# Shaping a minibinder to a bacterial SGNH hydrolase-type esterase

The surface covered by the binder was a patchwork of loops and short stretches of helix, with aromatic rings and prolines set among charged side chains. It belongs to a bacterial SGNH hydrolase-type esterase domain-containing protein.

Target sequence: MKDDHPSPDTATGSPVLFLALGDSYTVGEGVAPEACWPHQVAGRLRAEGWPLAPPVILARTGWSTADLLAALPTVPAGPYDLVSVLIGVNDQYRGGTPAAYRPALSALLEQAVARAGGEPGRVVVISIPDWSRTPFATGRDRRRVAAAIAAFNRVNRAEAARCGAAYVDITPLTSRRAGDPAFLAPDGLHPSGRHYAEWAQLILPTARSVLT

Starting binder, 67 residues: SKTERYALLDAEYFIFKAQGDAKKYGLTKKEALRIILEELKEDVETFNGPQGDRYRIVIKILEKLLS

Computed backbone of the complex, before any changes:
Amino acid sequence: MKDDHPSPDTATGSPVLFLALGDSYTVGEGVAPEACWPHQVAGRLRAEGWPLAPPVILARTGWSTADLLAALPTVPAGPYDLVSVLIGVNDQYRGGTPAAYRPALSALLEQAVARAGGEPGRVVVISIPDWSRTPFATGRDRRRVAAAIAAFNRVNRAEAARCGAAYVDITPLTSRRAGDPAFLAPDGLHPSGRHYAEWAQLILPTARSVLT
Amino acid sequence: SKTERYALLDAEYFIFKAQGDAKKYGLTKKEALRIILEELKEDVETFNGPQGDRYRIVIKILEKLLS
């Protein structure tokens, strides 16, 4: 058995800083902020002994990648120990193409890495949810929506790999839950707190690894 | 315009949200939409630039719908 890996410092030293970048799926549209996945991940890391400060959330319902990039100067520069990026679903919803999305995402990831002290290994790109089977998608071509989401997520995965960031694929889980009201907020589109707990469970091992 | 097209899509979402909120809070759809509209009006005061321009159009669309 290998020697113990370094545990988080439980002394009154420097707090661990987490910047969460995104849109409605990061700010927690339809639930209390504490029920959204960034706060749930932070809470679980604190329970493991990491001295996490409250997450800095830069996210708003309806934000495209360009909207998020333009808003970045409004938060402290960092450096952050963990930076998450969950964006692109509104680019897709508005009819953007993967080809147009890629350079916008690349520019955002450059800034995320800068906020992470120039260390791409501190950055986690999270796949966008597949909303094609939610009640919000009623009357739409669900297969076309699902295919577009998959195409955007191929860009997300490729760009994470290119810049050296970690990648978490939440999308299959979101597909499995899309039709179950217990896993949706009242708007019939966004996750409930219970569903965000499942996102947090998927994200947590990668977030822990980034910090170790 | 591109900004107007995006605003129409945003308005579509807020109309859908109002249906869910109406169910959750025991409101009519119009009552739920009026509450959303008032929240948007407060939020837009904190936005500048193209995002603010887009949300101002959303507000006008929703006001017209409720008139």

The binder's first helix lay along the target's Tyr93, Arg94, Phe136 and the loop from Pro186 to His190. Its third helix and the preceding loop met the target's Arg60, Trp63 and Asp67.

All structures and outcomes here were computed, and no experiment supports them. Each round edited the current lead, initially the starting binder, and was compared with it.

## Round 1: F16Q

F16Q was predicted to destabilize the complex. The binder's Phe16, in helix 1, had rested against the target's Pro135, Phe136, Asp187 and Gly188. With glutamine, the binder could not be placed reliably, perhaps because a flexible amide cannot replace a broad nonpolar ring.

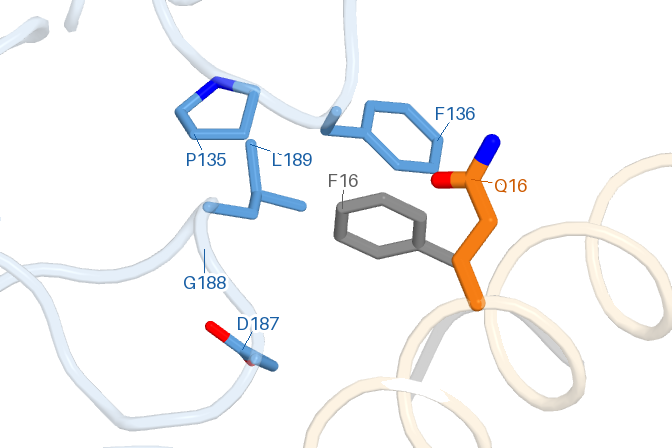
F16Q overlaid on the earlier pose, with the old side chain gray, the new one orange and target residues, including Pro135 and Phe136, blue. Each close-up shows one of several predicted models, with close polar atoms joined by dashes; the discussion ignores those that don't recur across predictions.

## Round 2: F16N

F16N also gave a poorer predicted binder. The shorter amide likewise left the binding arrangement uncertain, suggesting that the patch around the target's Phe136 prefers a large hydrophobic partner.

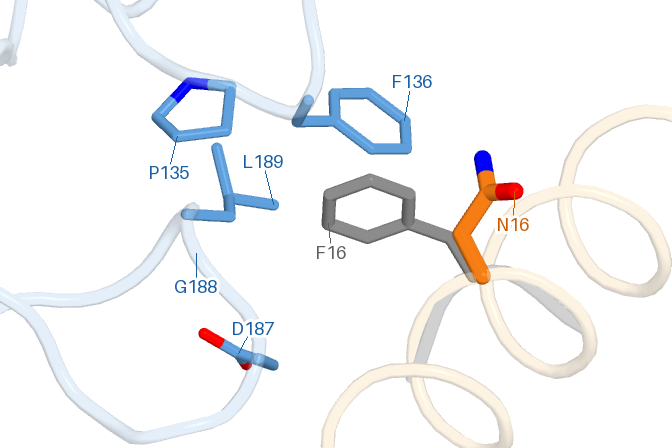
F16N overlaid on the earlier pose, near the target's Pro135 and Phe136.

## Round 3: K24R

K24R left predicted binding about the same. Like lysine, arginine at this helix 1 position leaned on the target's Pro186 and carried a positive charge. A new hydrogen bond between the binder's Gln51 and the target's Trp63 brought no evident benefit.

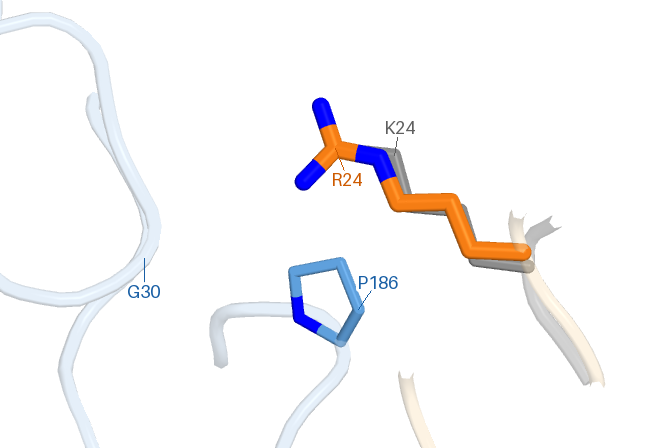
K24R with the target's Gly30 and Pro186.

## Round 4: G52N

G52N was predicted to stabilize the complex and entered the current lead. Neither residue at this helix 3 position touched the target consistently, so any effect was probably indirect. Elsewhere, the binder's Asp43 gained a salt bridge to the target's Arg60 and its Tyr13 reached the target's Thr61, although its Phe16 lost the target's Pro135.

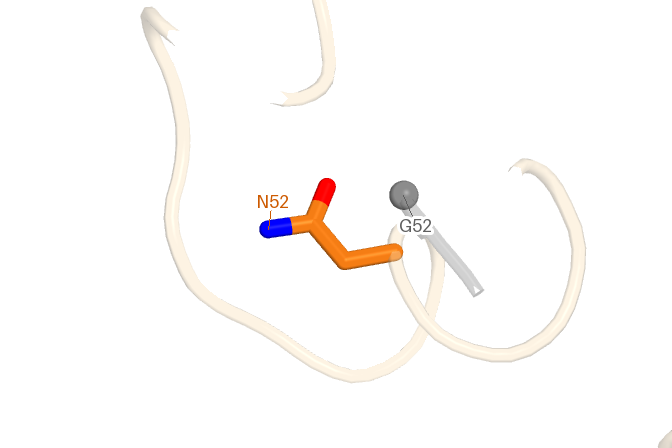
G52N, with no target residue close enough to draw.

## Round 5: K24E

K24E made a much poorer predicted binder. The binder's Lys24 had lain against the target's Pro186, but glutamate yielded no dependable model of the complex. Since arginine was tolerated, charge may matter here, possibly because the target's Glu29 and Asp187 make this region acidic.

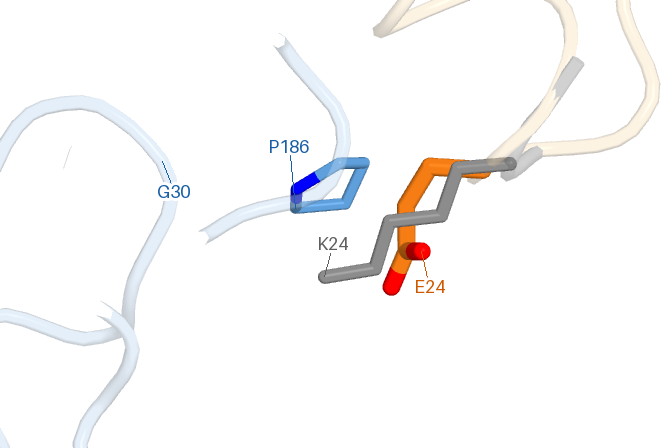
K24E overlaid on the earlier pose, near the target's Gly30 and Pro186.

## Round 6: Y6W

With Y6W, predicted stability hardly moved. The binder's Tyr6, early in helix 1, had sat against the target's Arg94, and the larger tryptophan simply did the same.

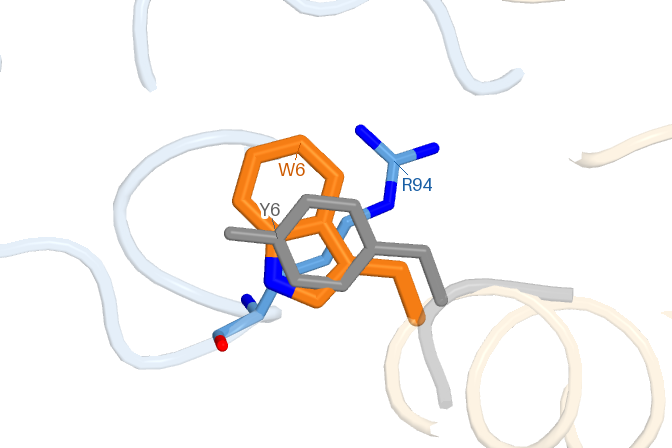
Y6W beside the target's Arg94.

## Round 7: Y6F

Y6F was similarly neutral for predicted binding. Phenylalanine kept the contact with the target's Arg94, so the tyrosine hydroxyl appeared dispensable.

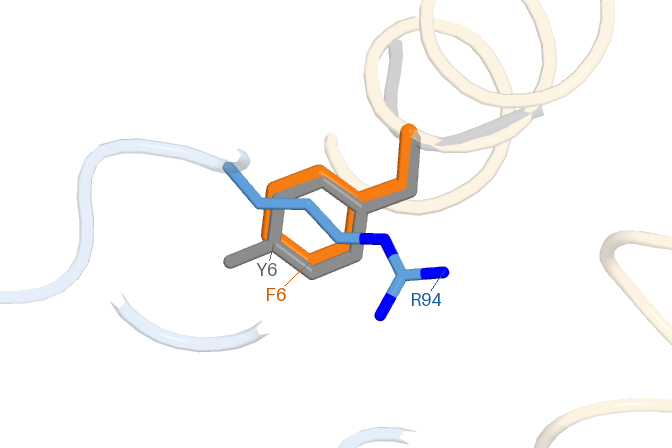
Y6F beside the target's Arg94.

## Round 8: D10L

D10L was predicted to destabilize the complex severely. The binder's Asp10, in helix 1, had formed a salt bridge with the target's Arg94. Leucine cannot supply that charge pairing, which plausibly explains why no convincing placement remained.

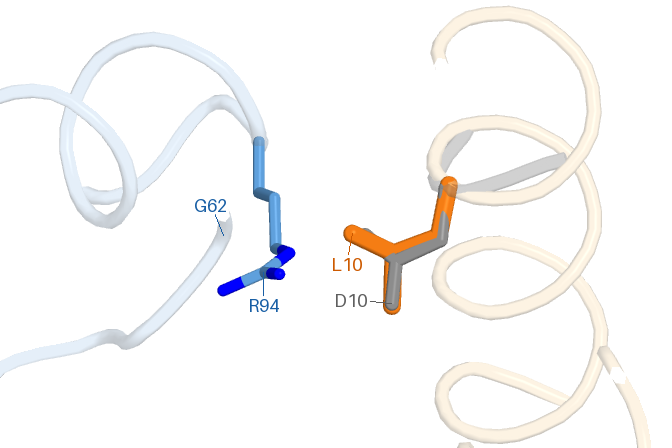
D10L overlaid on the earlier pose, near the target's Gly62 and Arg94.

## Round 9: Y6D

Y6D produced a better predicted binder and was carried forward. Aspartate still lay against the target's Arg94, while the binder's Glu12 lost its hydrogen bond to the target's Tyr93. As the three aromatic residues had performed alike, negative charge near the arginine may have helped, though no salt bridge from Asp6 appeared.

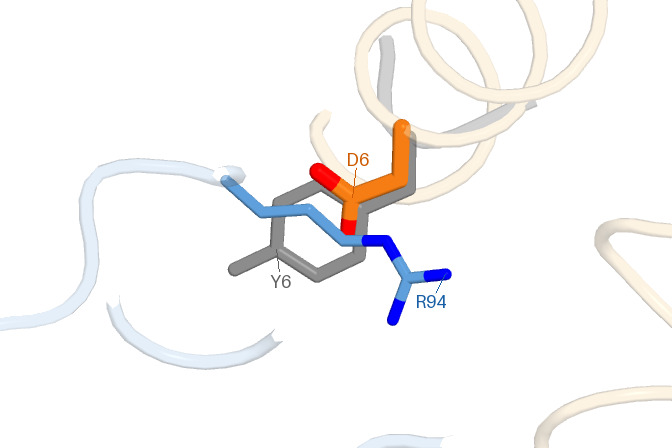
Y6D beside the target's Arg94.

## Round 10: L9R

L9R gave a far poorer predicted binder. The binder's Leu9, in helix 1, had nestled against the target's Tyr93 and Arg94, whereas the arginine variant had no trustworthy fit. Losing nonpolar packing and setting one positive charge beside another could both have contributed.

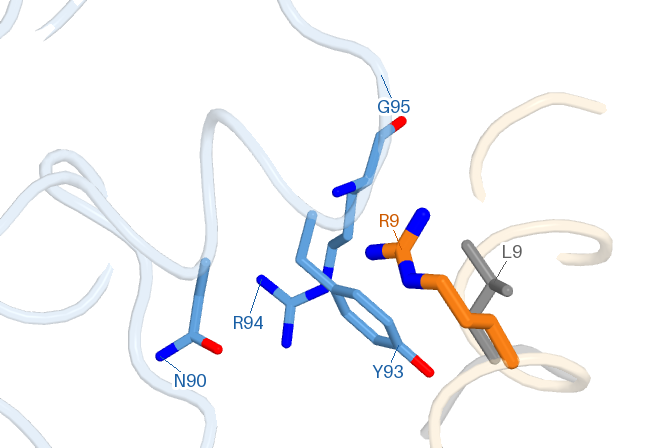
L9R overlaid on the earlier pose, near the target's Tyr93 and Arg94.

## Round 11: F47W/R54L

Together, F47W/R54L were predicted to destabilize the complex. In the binder's loop, tryptophan kept Phe47's contacts with the target's Arg60, Trp63 and Ala71 but lost Thr74. In helix 3, leucine removed Arg54's salt bridge to the target's Asp67, along with a like-charge approach to the target's Arg94, which it only grazed. The missing bridge is a plausible cause, but neither edit was tested alone.

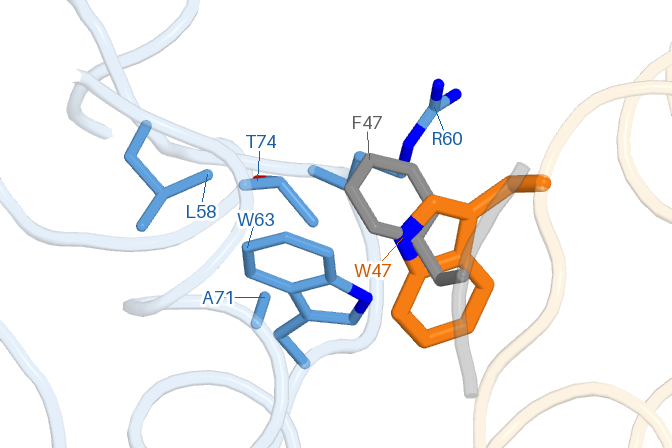
F47W among the target's Arg60, Trp63, Ala71 and Thr74.

## Round 12: P50I

The P50I variant was a poorer predicted binder. Isoleucine kept this loop proline's contacts with the target's Ala66 and Asp67 and added Ala70. However, the binder's Gln51 lost a backbone hydrogen bond to the target's Asp67. Proline's rigidity may have mattered more than the extra contact.

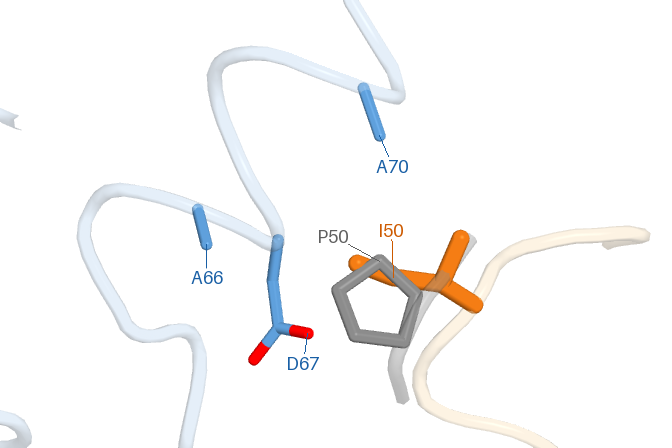
P50I with the target's Ala66, Asp67 and Ala70.

## Round 13: K2R

K2R made no appreciable difference to predicted stability. The binder's Lys2, at the start of helix 1, had only brushed the target's Arg94, and arginine found no lasting partner. The position seemed peripheral.

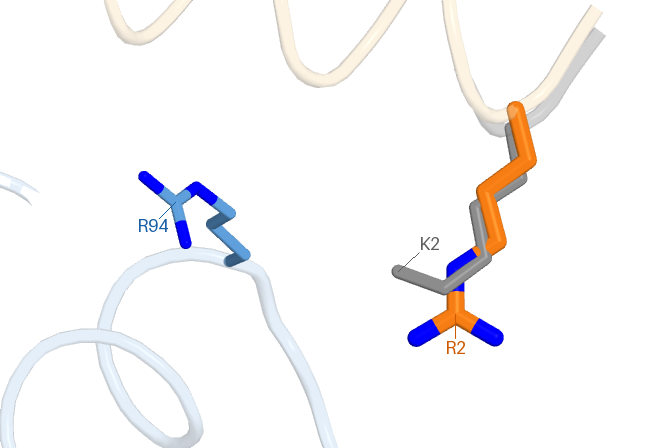
K2R near the target's Arg94.

## Round 14: G20M

G20M was predicted to stabilize the complex, and the current lead took it on. The binder's Gly20, in helix 1, had scarcely reached the target's Pro186, while methionine settled against it. Filling that gap probably helped, as might methionine's greater helix preference, despite the binder's Tyr13 losing the target's Leu189.

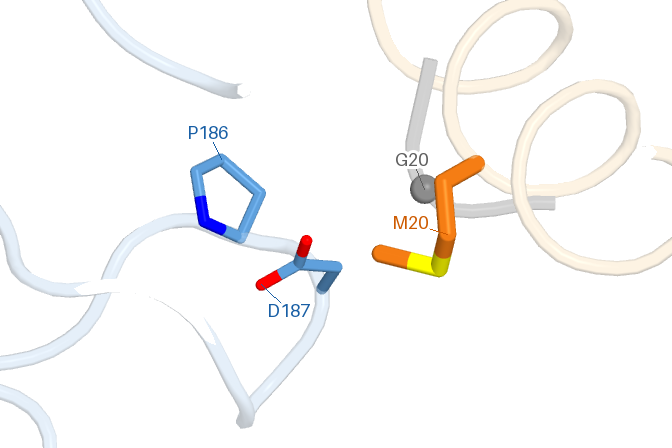
G20M with the target's Pro186 and Asp187.

## Round 15: G49A

G49A was predicted to destabilize the complex sharply. This binder loop position traded a faint contact with the target's Ala70 for an equally faint one with Arg60. Farther away, the binder's Lys17 lost its salt bridge to the target's Glu29. Glycine may permit a backbone turn that alanine strains, but the contacts alone did not explain so large a drop.

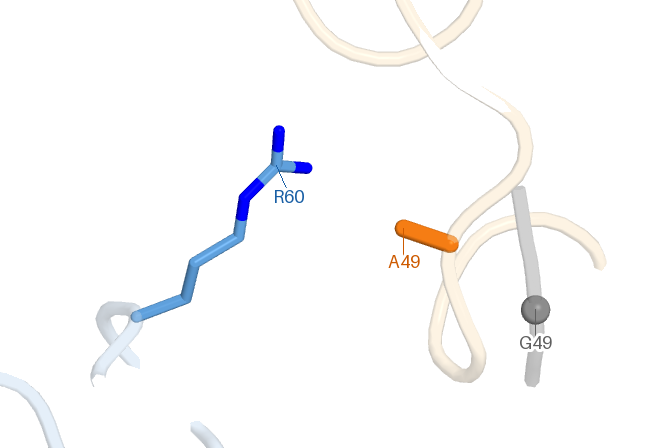
G49A near the target's Arg60, with the old binder overlaid on the new pose.

## Round 16: D43E

After D43E, predicted binding was essentially unchanged. The longer acid in helix 2 preserved the salt bridge to the target's Arg60. The binder's Lys17 again parted from the target's Glu29, so that loss was unlikely to account for the G49A result by itself.

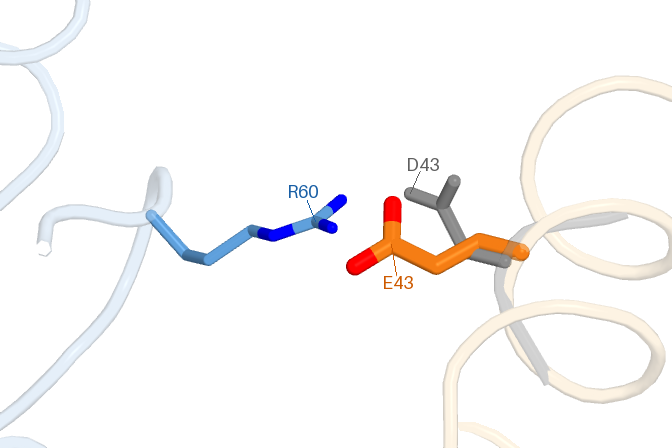
D43E near the target's Arg60, with the old binder overlaid on the new pose.

## Round 17: N48Q

N48Q gave neither a better nor a poorer predicted binder. Asparagine in the binder's loop had skimmed the target's Ala70, and glutamine skimmed both Ala70 and Ala71, apparently too lightly to matter.

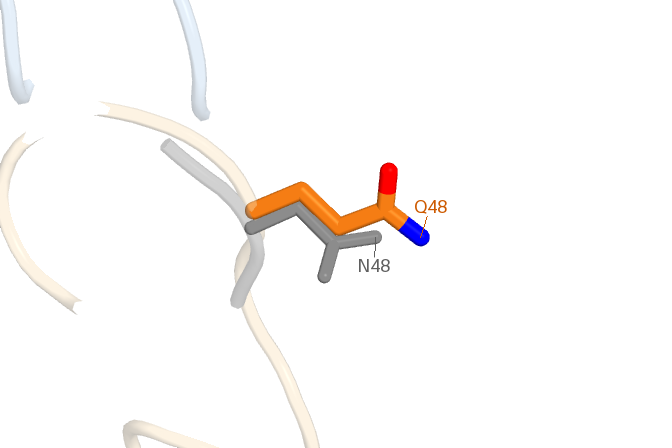
N48Q, with no target residue close enough to draw.

## Round 18: D21Y/F47T

D21Y/F47T yielded a better predicted binder and became the current lead. In helix 1, Asp21 had lacked a stable partner, whereas tyrosine lay against the target's Pro186 and Asp187. In the loop, threonine exchanged Phe47's broad packing for a hydrogen bond to the target's Arg60.

The binder also shifted, and its Leu9 and Glu12 regained hydrogen bonds to the target's Tyr93. Added packing, removal of an acid near an acidic region and the new polar contacts could each have helped; the two edits could not be separated.

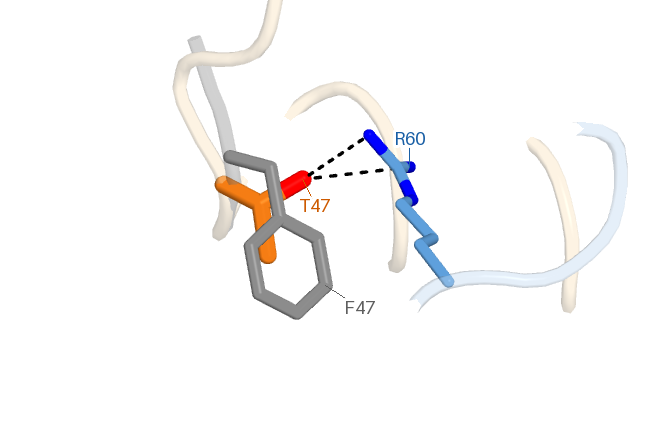
F47T near the target's Arg60, with the old binder overlaid on the new pose.

## The best design

The best design carried Y6D/G20M/D21Y/F47T/G52N. It was a far better predicted binder than the start, with a confidently modelled interface.

Final sequence: SKTERDALLDAEYFIFKAQMYAKKYGLTKKEALRIILEELKEDVETTNGPQNDRYRIVIKILEKLLS

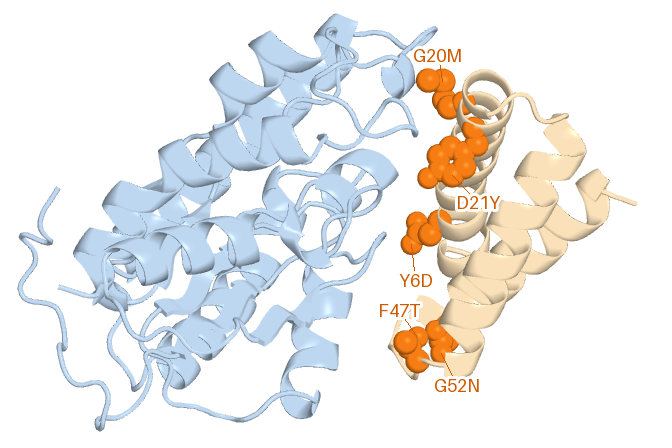
The final complex, with the target pale blue, the binder pale orange and side chains that differ from the start as orange spheres.

## What this target wants from a binder

Along helix 1, the predictions favored nonpolar Leu9 against the target's Tyr93 and Arg94, with acidic residues at binder positions 6 and 10 beside that arginine. They favored the binder's Phe16 over small or medium amides against the target's Pro135 and Phe136. Near the target's Pro186 and Asp187, they favored methionine at binder position 20 and lysine or arginine at 24, with Tyr21 supported only as part of a pair.

The binder's Glu12, Tyr13 and Lys17 met the target's Arg140, Phe136 and Glu29, respectively, but were never varied.

In the final model, the target's Arg60 was surrounded by polar binder residues: Asp43, Thr47, Gln51 and Asn52. The binder's Arg54 paired with the target's Asp67, and the predictions favored keeping Gly49 and Pro50 in the binder's loop.

The largest predicted losses marked what to avoid in the binder: arginine at position 9, leucine in place of the acid at 10, glutamate at 24 and even a methyl group added to Gly49.